The target is bacterial 6-carboxy-5,6,7,8-tetrahydropterin synthase.

Target sequence: MPKWIVSKSIEIDASHIVEGYNGPCARLHGHRWRIEASIIVEKLNEIGIGIDFSEIKQKLENLNLDHQHLNDIISPATAESLAKYIFDTLKQQGLNVLKVTVWETPNNKIEYSDD

Starting nanobody, numbered sequentially along the chain: QVQLQESGGGLVQAGGSLRLSCAASGNVRSIIVNGWYRQAPGKERELVASIVNNGGGDYADSVKGRFTISRDNAKNTVYLQMNSLKPEDTAVYYCAALVFDLGAPPSDRGNGYDYWGQGTQVTVSS

Predicted starting complex, target first:
């Protein structure tokens, strides 16, 4: 069964504290996160588009994560929780989410998927 | 655990308005998405609108521009303002809540929400 995977990312600036961690992450600090949703599309519309990149962008932005303290939104406020939070929310909103990818820094990422 | 109670349903003439309320109690801080669903007789339950705990609303195409979802955090209540109602909006309306649970599998536990209200009937007469 052919499929397309359409991915879109945004960057957000958000702070967090990882409670119970033994080290600097136990203190308030911030990152410029990159968050990406990868969506499975099995059918194209009349002009050959599966899902518009702008639709994925809008749904990510509607989470209102930019300029936030993540501990107010999720607990625990880890990259793993953030990835699952985005995944669960987008899937509930009707997207066929393959995975969510969260870069805490340019070199460190977490991927969350249910398969 | 979360308990949800809908109110505000009833009979209304086409073109009219209703406001549904969904009051949440219990572990309300765990809620990450609230949603409104509806089900007409003989039809599948369909998403009407949803709202993210720290974000905005999202709407089904059939209600976009006519319905508005909002949240009052002080009252732990989610509202669905329904304007320009049509007979095809007639259904039982259910509120729902998805909670964040790091150890739980995502949304394939039934219909994608953890907790549901009992429903409130909305009837739009022509």
């Amino acid at each position: 069964m052919p499929k397309w995977i359409v991915s879109k990312s945004i960057e957000i600036d958000a702070s967090h504290i990882v409670e119970g961690y033994n080290g600097p992450c136990a203190r308030l600090h911030g990152h410029r996160w990159r968050i990406e949703a990868s969506i499975i599309v099995e059918k194209l519309n009349e002009i050959g588009i599966g899902i518009d990149f702008s639709e994925i962008k809008q749904k990510l932005e509607n989470l209102n994560l930019d300029h936030q303290h993540l501990n107010d939104i999720i607990s625990p406020a880890t990259a793993e929780s953030l990835a699952k939070y985005i995944f669960d929310t987008l899937k509930q909103q009707g997207l066929n989410v393959l995975k969510v990818t969260v870069w805490e820094t340019p070199n460190n990422k977490i991927e969350y998927s249910d398969d | 655990q979360v308990q949800l109670q809908e109110s505000g349903g009833g009979l209304v003439q086409a073109g009219g308005s209703l406001r549904l309320s969904c009051a949440a109690s219990g572990n309300v801080r765990s809620i990450i998405v609230n949603g409104w669903y509806r089900q007409a007789p003989g039809k599948e339950r369909e998403l009407v609108a949803s709202i993210v705990n720290n974000g905005g609303g999202d709407y089904a195409d059939s209600v976009k521009g006519r319905f508005t979802i909002s949240r009052d955090n002080a009252k732990n209540t989610v509202y669905l303002q329904m304007n320009s109602l049509k007979p095809e909006d007639t259904a039982v309306y259910y509120c729902a809540a998805l909670v964040f649970d790091l150890g739980a599998p995502p949304s394939d536990r039934g219909n994608g929400y953890d907790y549901w209200g009992q429903g409130t009937q909305v009837t739009v007469s022509s």

All structures and effects described here come from computation, not from experiment.

The first variant swaps G to K at position 57 in CDR2 and L to K at position 98 in CDR3. In the parent, the best design so far, G57 grazes the target's N62, and L98 rests against its D88 and Q92. Predicted affinity is essentially unchanged, and the parent stays. Both lysines keep the old contacts, with K98 perhaps using its hydrocarbon stem as leucine did.

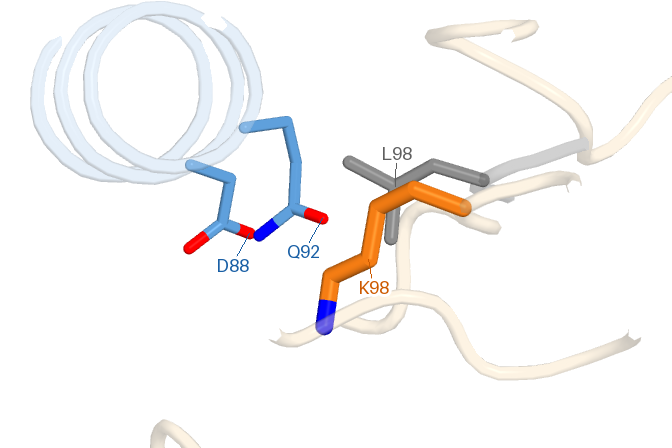
L to K at position 98 beside the target's D88 and Q92, with the old side chain gray, the new one orange and target residues blue. In every panel, a dashed line is a polar contact in that particular model; the text counts only contacts that most of the models share.

Next come N to G at position 54 and D to E at position 58, both in CDR2. N54 hydrogen-bonds with the target's N64 and leans on its I73, while D58 forms a salt bridge with its K59. The variant is predicted to bind about as well and is set aside. E58 preserves the salt bridge, and G54 retains the backbone hydrogen bond to N64, which needs no side chain.

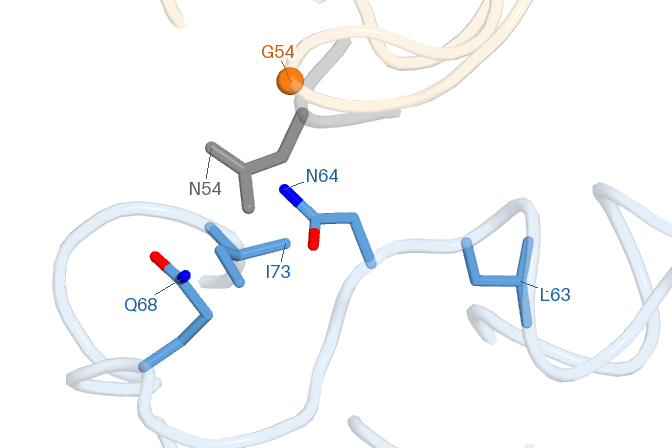
N to G at position 54, with the target's L63, N64, Q68 and I73.

Another variant pairs N to D at position 53 with G to E at position 57. N53 hydrogen-bonds to the target's Y85, and G57 sits lightly against its N62. Predicted affinity decreases sharply, and no reliable complex emerges. Two added negative charges may be costly to bury here, though either swap could be responsible.

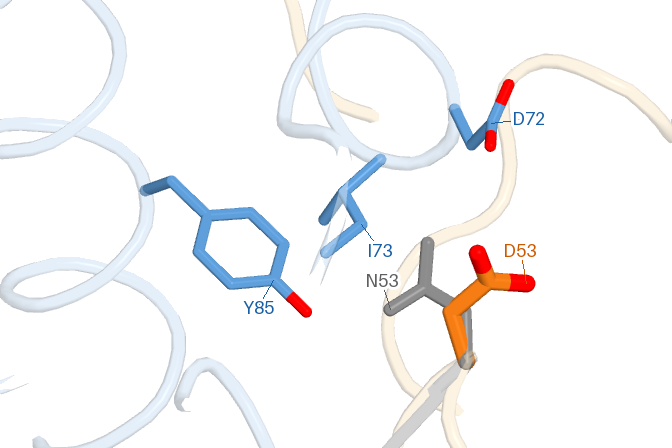
N to D at position 53, with the target's D72, I73 and Y85.

N to F at position 54 is then combined with L to I at position 102 in CDR3. N54 meets the target's N64 and I73, and L102 lies against its P76 and S81. Predicted binding holds level, so the parent remains. F54 keeps the backbone bond to N64 and covers the target's D72 and I73, while I102 contacts S81 and K84. The binder's D108 gains a salt bridge to the target's K91, but N53 loses its bond to Y85, so gains and losses may cancel.

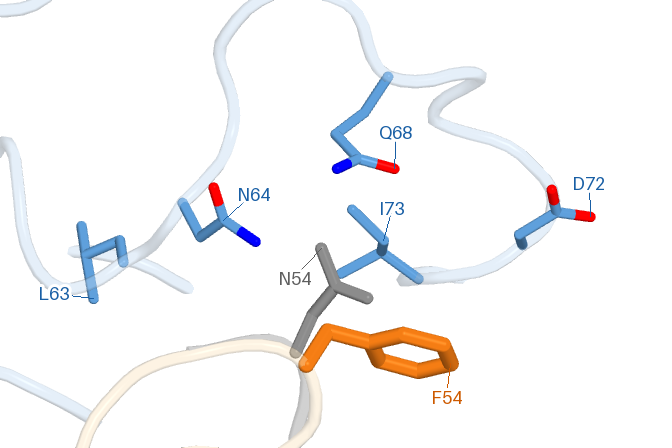
N to F at position 54, with the target's L63, N64, Q68, D72 and I73.

The next swaps are G to E at position 55 in CDR2 and P to D at position 106 in CDR3. G55 skims the target's N62, L63 and N64, and P106 nestles against its F87, Y112 and D114. This variant is predicted to bind much worse, with no dependable pose. An aspartate could be repelled by the target's nearby D88 and D114, and the turn at position 55 may need glycine.

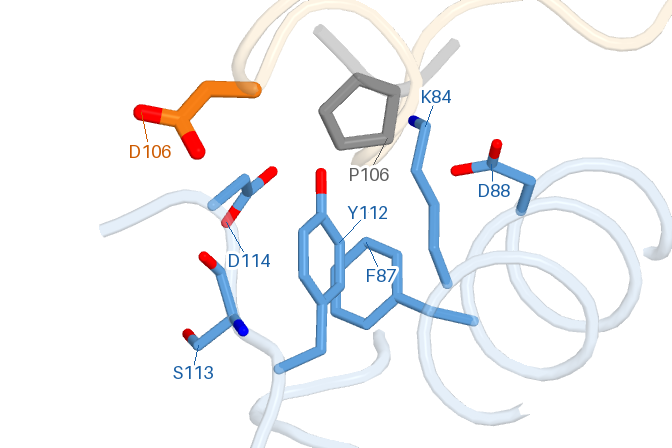
P to D at position 106, laid onto the parent's pose, with the target's K84, F87, D88, Y112, S113 and D114.

N to S at position 54 arrives with G to R at position 112 in CDR3. N54 contacts the target's N64 and I73, whereas G112 only brushes its Q92. Predicted affinity hardly moves, and neither swap is kept. S54 retains the backbone bond to N64 and adds one to the target's L63 backbone, while the binder's G56 loses its bonds to the target's N62. R112 remains peripheral. Position 54 seems tolerant of quite different side chains.

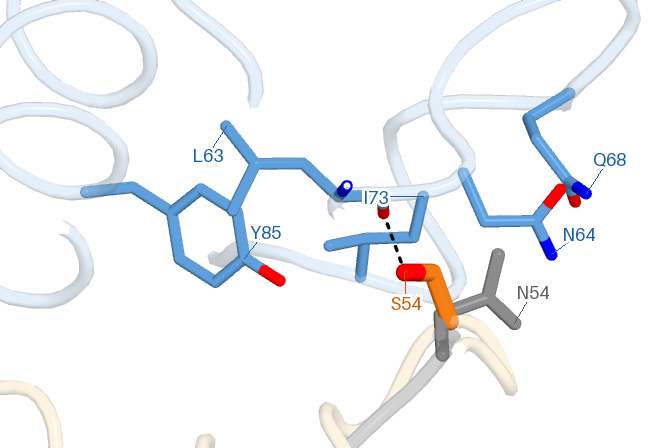
N to S at position 54, with the target's L63, N64, Q68, I73 and Y85.

Two CDR3 aromatics change next: F to M at position 100 and Y to L at position 113. F100 lies across the target's S81, K84 and Y85, and Y113 both presses against and hydrogen-bonds to its Q92. A large decrease in predicted affinity follows, and the complex cannot be placed reliably. Both replacements are hydrophobic, so ring shape or the tyrosine hydroxyl probably matters in at least one place.

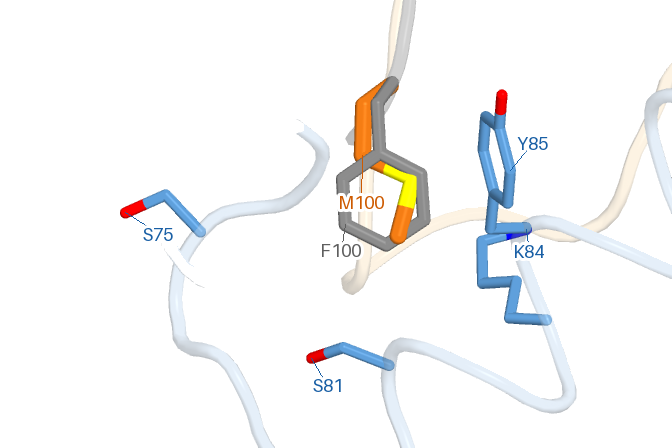
F to M at position 100, with the target's S75, S81, K84 and Y85.

The following variant swaps V to T at position 52 in CDR2 and P to I at position 105 in CDR3. V52 sits against the target's L63 and T89, and P105 just reaches its K84. Predicted affinity increases, and this becomes the parent. T52 only lightly touches the target's L63, Y85 and T89, and I105 has no consistent partner. The binder's D58 gains contact with the target's Q93, while G56 loses its bonds to N62. These contacts do not explain the gain.

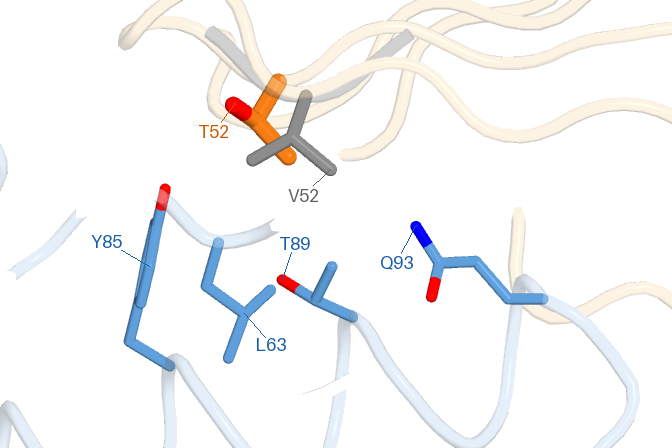
V to T at position 52, with the target's L63, Y85, T89 and Q93.

On this parent come G to Y at position 57 and D to Y at position 58. G57 is still at the fringe of the target's N62, while D58 pairs with its K59 and touches its Q93. The variant is predicted to bind better, and both swaps are carried forward. Y57 lies against N62 and hydrogen-bonds with it, including backbone to backbone. Y58 keeps the Q93 contact without the salt bridge. Tyrosines offer broad faces and polar tips, which probably suit these amide side chains, although their separate contributions are unknown.

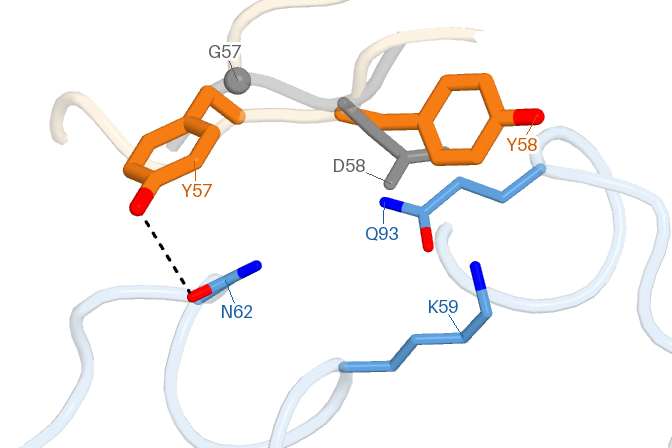
G to Y at position 57 and D to Y at position 58, with the target's K59, N62 and Q93.

Next, G to I at position 56 in CDR2 joins S to G at position 107 in CDR3. G56 has only glancing contact with the target's N62, L63 and N64, as S107 does with its K91 and D114. Predicted binding is far worse, and no trustworthy pose is found. Loop shape may be the cause, since isoleucine restricts the backbone and glycine loosens it.

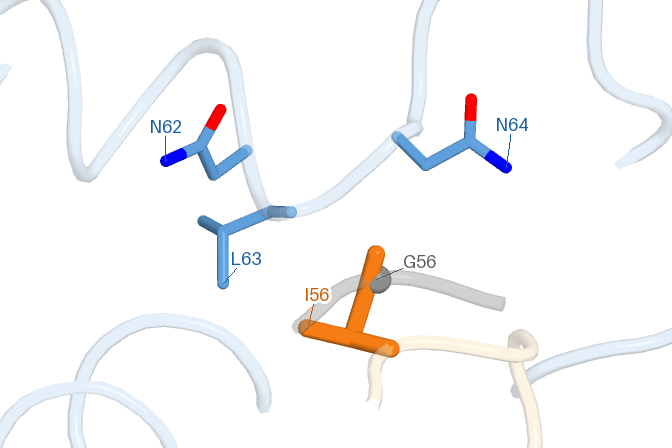
G to I at position 56, with the target's N62, L63 and N64.

I to P at position 105 restores the original residue, alongside P to L at position 106. I105 now grazes the target's D114, and P106 rests on its F87, K91 and D114. Predicted affinity increases, making this the new parent. L106 settles against the target's D88 and K91, and its backbone hydrogen-bonds to D114. P105 makes only light contacts, and the binder's R109 loses a salt bridge to D88. Unlike proline, leucine has a backbone NH to donate, which may help, while P105 could keep the loop stiff.

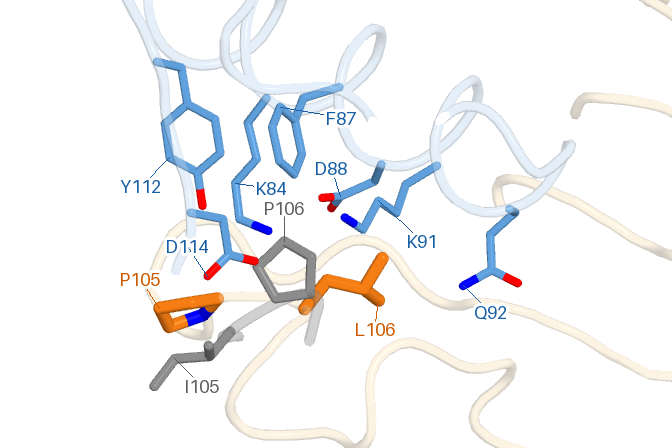
I to P at position 105 and P to L at position 106, with the target's K84, F87, D88, K91, Q92, Y112 and D114.

The next variant carries N to I at position 34 in CDR1 and G to V at position 112. N34 has no lasting target contact, and the backbone of G112 now hydrogen-bonds to the target's Q92. It is predicted to bind much like the parent, which is retained. I34 also stays clear of the target, and V112 replaces the hydrogen bond with packing against Q92, apparently an even trade.

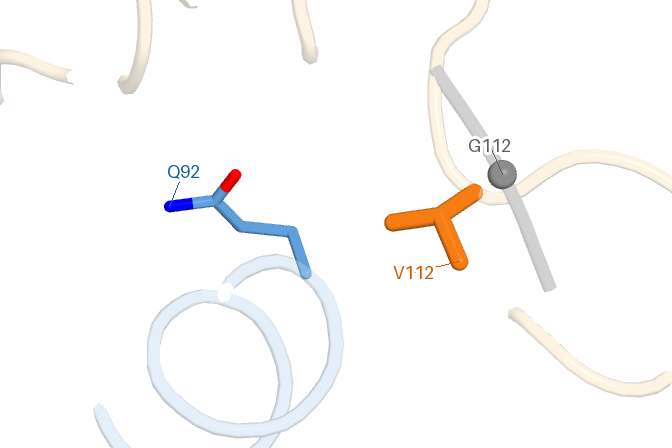
G to V at position 112, with the target's Q92.

Back in CDR2, the swaps are T to L at position 52 and N to R at position 54. T52 lightly meets the target's L63, Y85 and T89, while N54 engages its N64 and I73. Predicted affinity decreases steeply. L52 packs against the target's L63, T89 and Q93, and R54 adds a hydrogen bond to its Q68. However, the binder's Y57 loses its bonds to N62, and N53 loses one to the I73 backbone. The larger side chains may displace the loop, so new contacts come at their neighbors' expense.

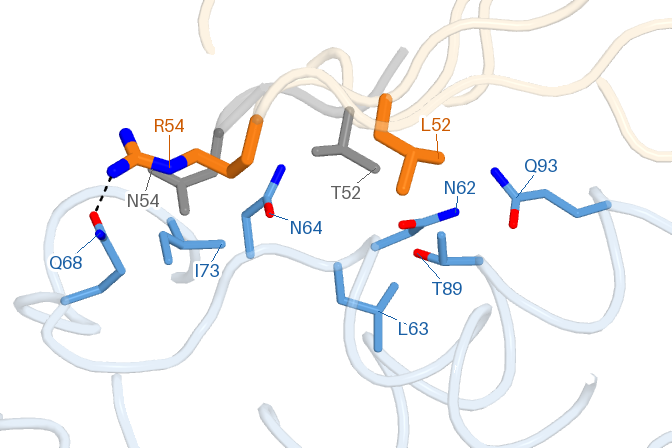
T to L at position 52 and N to R at position 54, with the target's N62, L63, N64, Q68, I73, T89 and Q93.

Also in CDR2, S to I at position 50 accompanies G to S at position 55. S50 brushes the target's Q93, and G55 its N64. The variant is predicted to bind much worse. The nanobody shifts on the target, leaving I50 faintly touching the target's I17 and S55 without a stable partner. Crowding at position 50 or the loss of glycine's flexibility could unseat it.

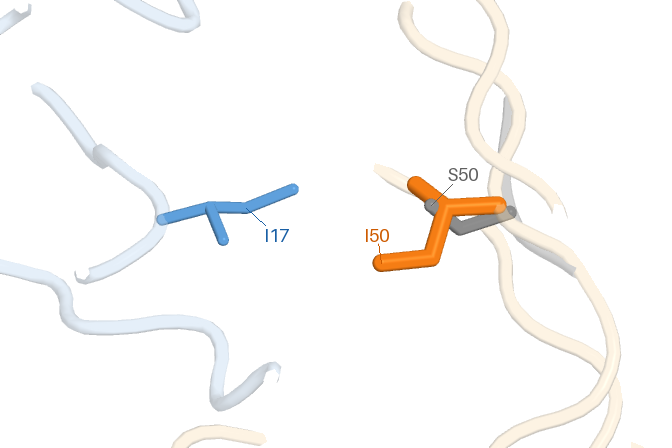
S to I at position 50, with the parent laid onto the new pose and the target's I17 drawn.

Two arginines follow: V to R at position 33 in CDR1 and S to R at position 107. V33 rests on the target's T89, and S107 now hydrogen-bonds to its D114 through both backbone and side chain. Predicted affinity decreases greatly, with no credible pose. Arginine might seem a match for D114, but either site may be too tight for such a long, charged side chain.

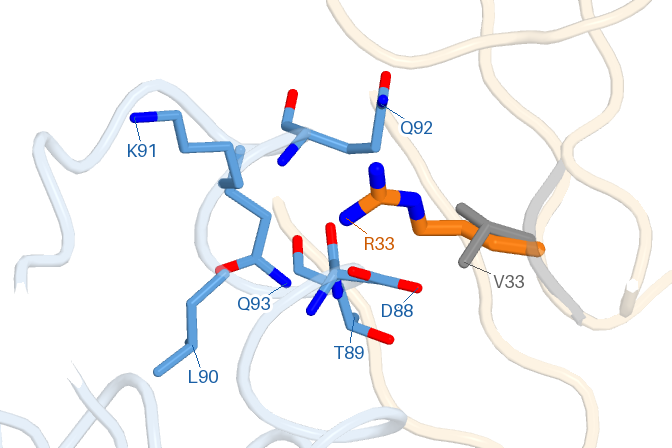
V to R at position 33, laid onto the parent's pose, with the target's D88, T89, L90, K91, Q92 and Q93.

L to D at position 106 is then paired with S to A at position 107. L106 lies against the target's D88 and K91, and both residues hydrogen-bond to its D114. This variant is predicted to bind worse. D106 keeps the backbone bond but loses the packing and puts a negative charge beside D114, while A107 loses serine's hydrogen bonds. Both repulsion and lost contacts probably contribute.

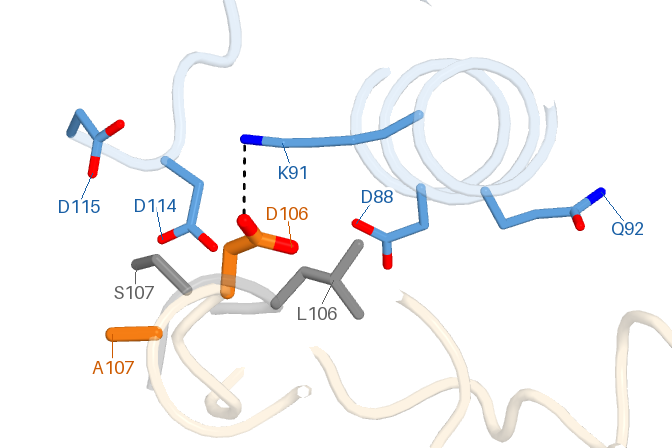
L to D at position 106 and S to A at position 107, with the target's D88, K91, Q92, D114 and D115.

Elsewhere in CDR3 come L to F at position 102 and G to K at position 112. L102 fits against the target's P76, S81 and K84, and G112 bonds through its backbone to the target's Q92. The predicted decrease in affinity is large. F102 contacts the target's E80 and S81, giving up P76 and K84, and K112 loses steady contact. Earlier variants tolerated arginine or valine at 112, so the ring at 102 is the likelier cause, though this is not isolated.

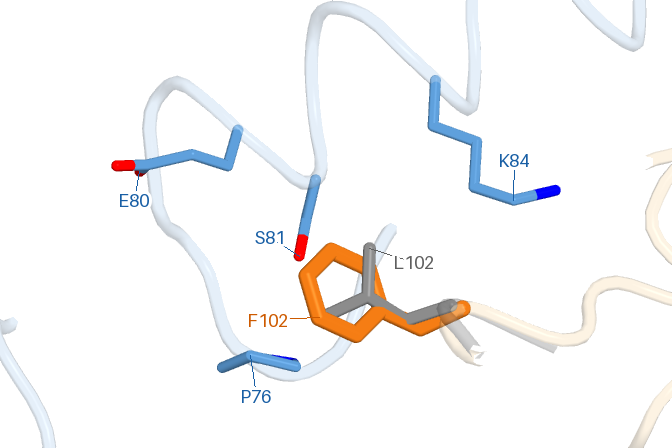
L to F at position 102, with the target's P76, E80, S81 and K84.

The best design overall carries V to T at position 52, G to Y at position 57, D to Y at position 58 and P to L at position 106. It has a confidently modelled interface and is predicted to bind far better than the starting nanobody.

Final sequence: QVQLQESGGGLVQAGGSLRLSCAASGNVRSIIVNGWYRQAPGKERELVASITNNGGYYYADSVKGRFTISRDNAKNTVYLQMNSLKPEDTAVYYCAALVFDLGAPLSDRGNGYDYWGQGTQVTVSS

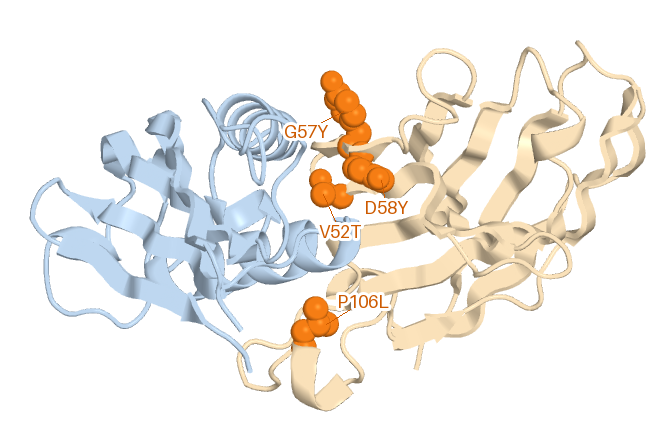
The final complex, with the target pale blue, the binder pale orange and side chains that differ from the start as orange spheres.

The predictions favor a binder that covers the target's helical surface with hydrophobic side chains: I32 on Y85, V33 on T89, F100 across S81, K84 and Y85, and an aliphatic residue at 102 beside S81 and K84. In CDR3, they also favor Y113 against the target's Q92, leucine at 106 against its D88 and K91, and serine at 107 bonding to its D114. In CDR2, they favor a compact threonine at 52, N53 bonding to the target's I73 and Y85, and tyrosines at 57 and 58 against its N62 and Q93. Position 54 accepts several side chains while its backbone holds the target's N64.

Because swaps came in pairs, the cautions are less certain. The predictions lean against acids at binder positions 53 and 106, replacing the glycines at 55 and 56, removing the rings at 100 and 113 together, and adding bulk at 33, 50, 52, 102 or 107.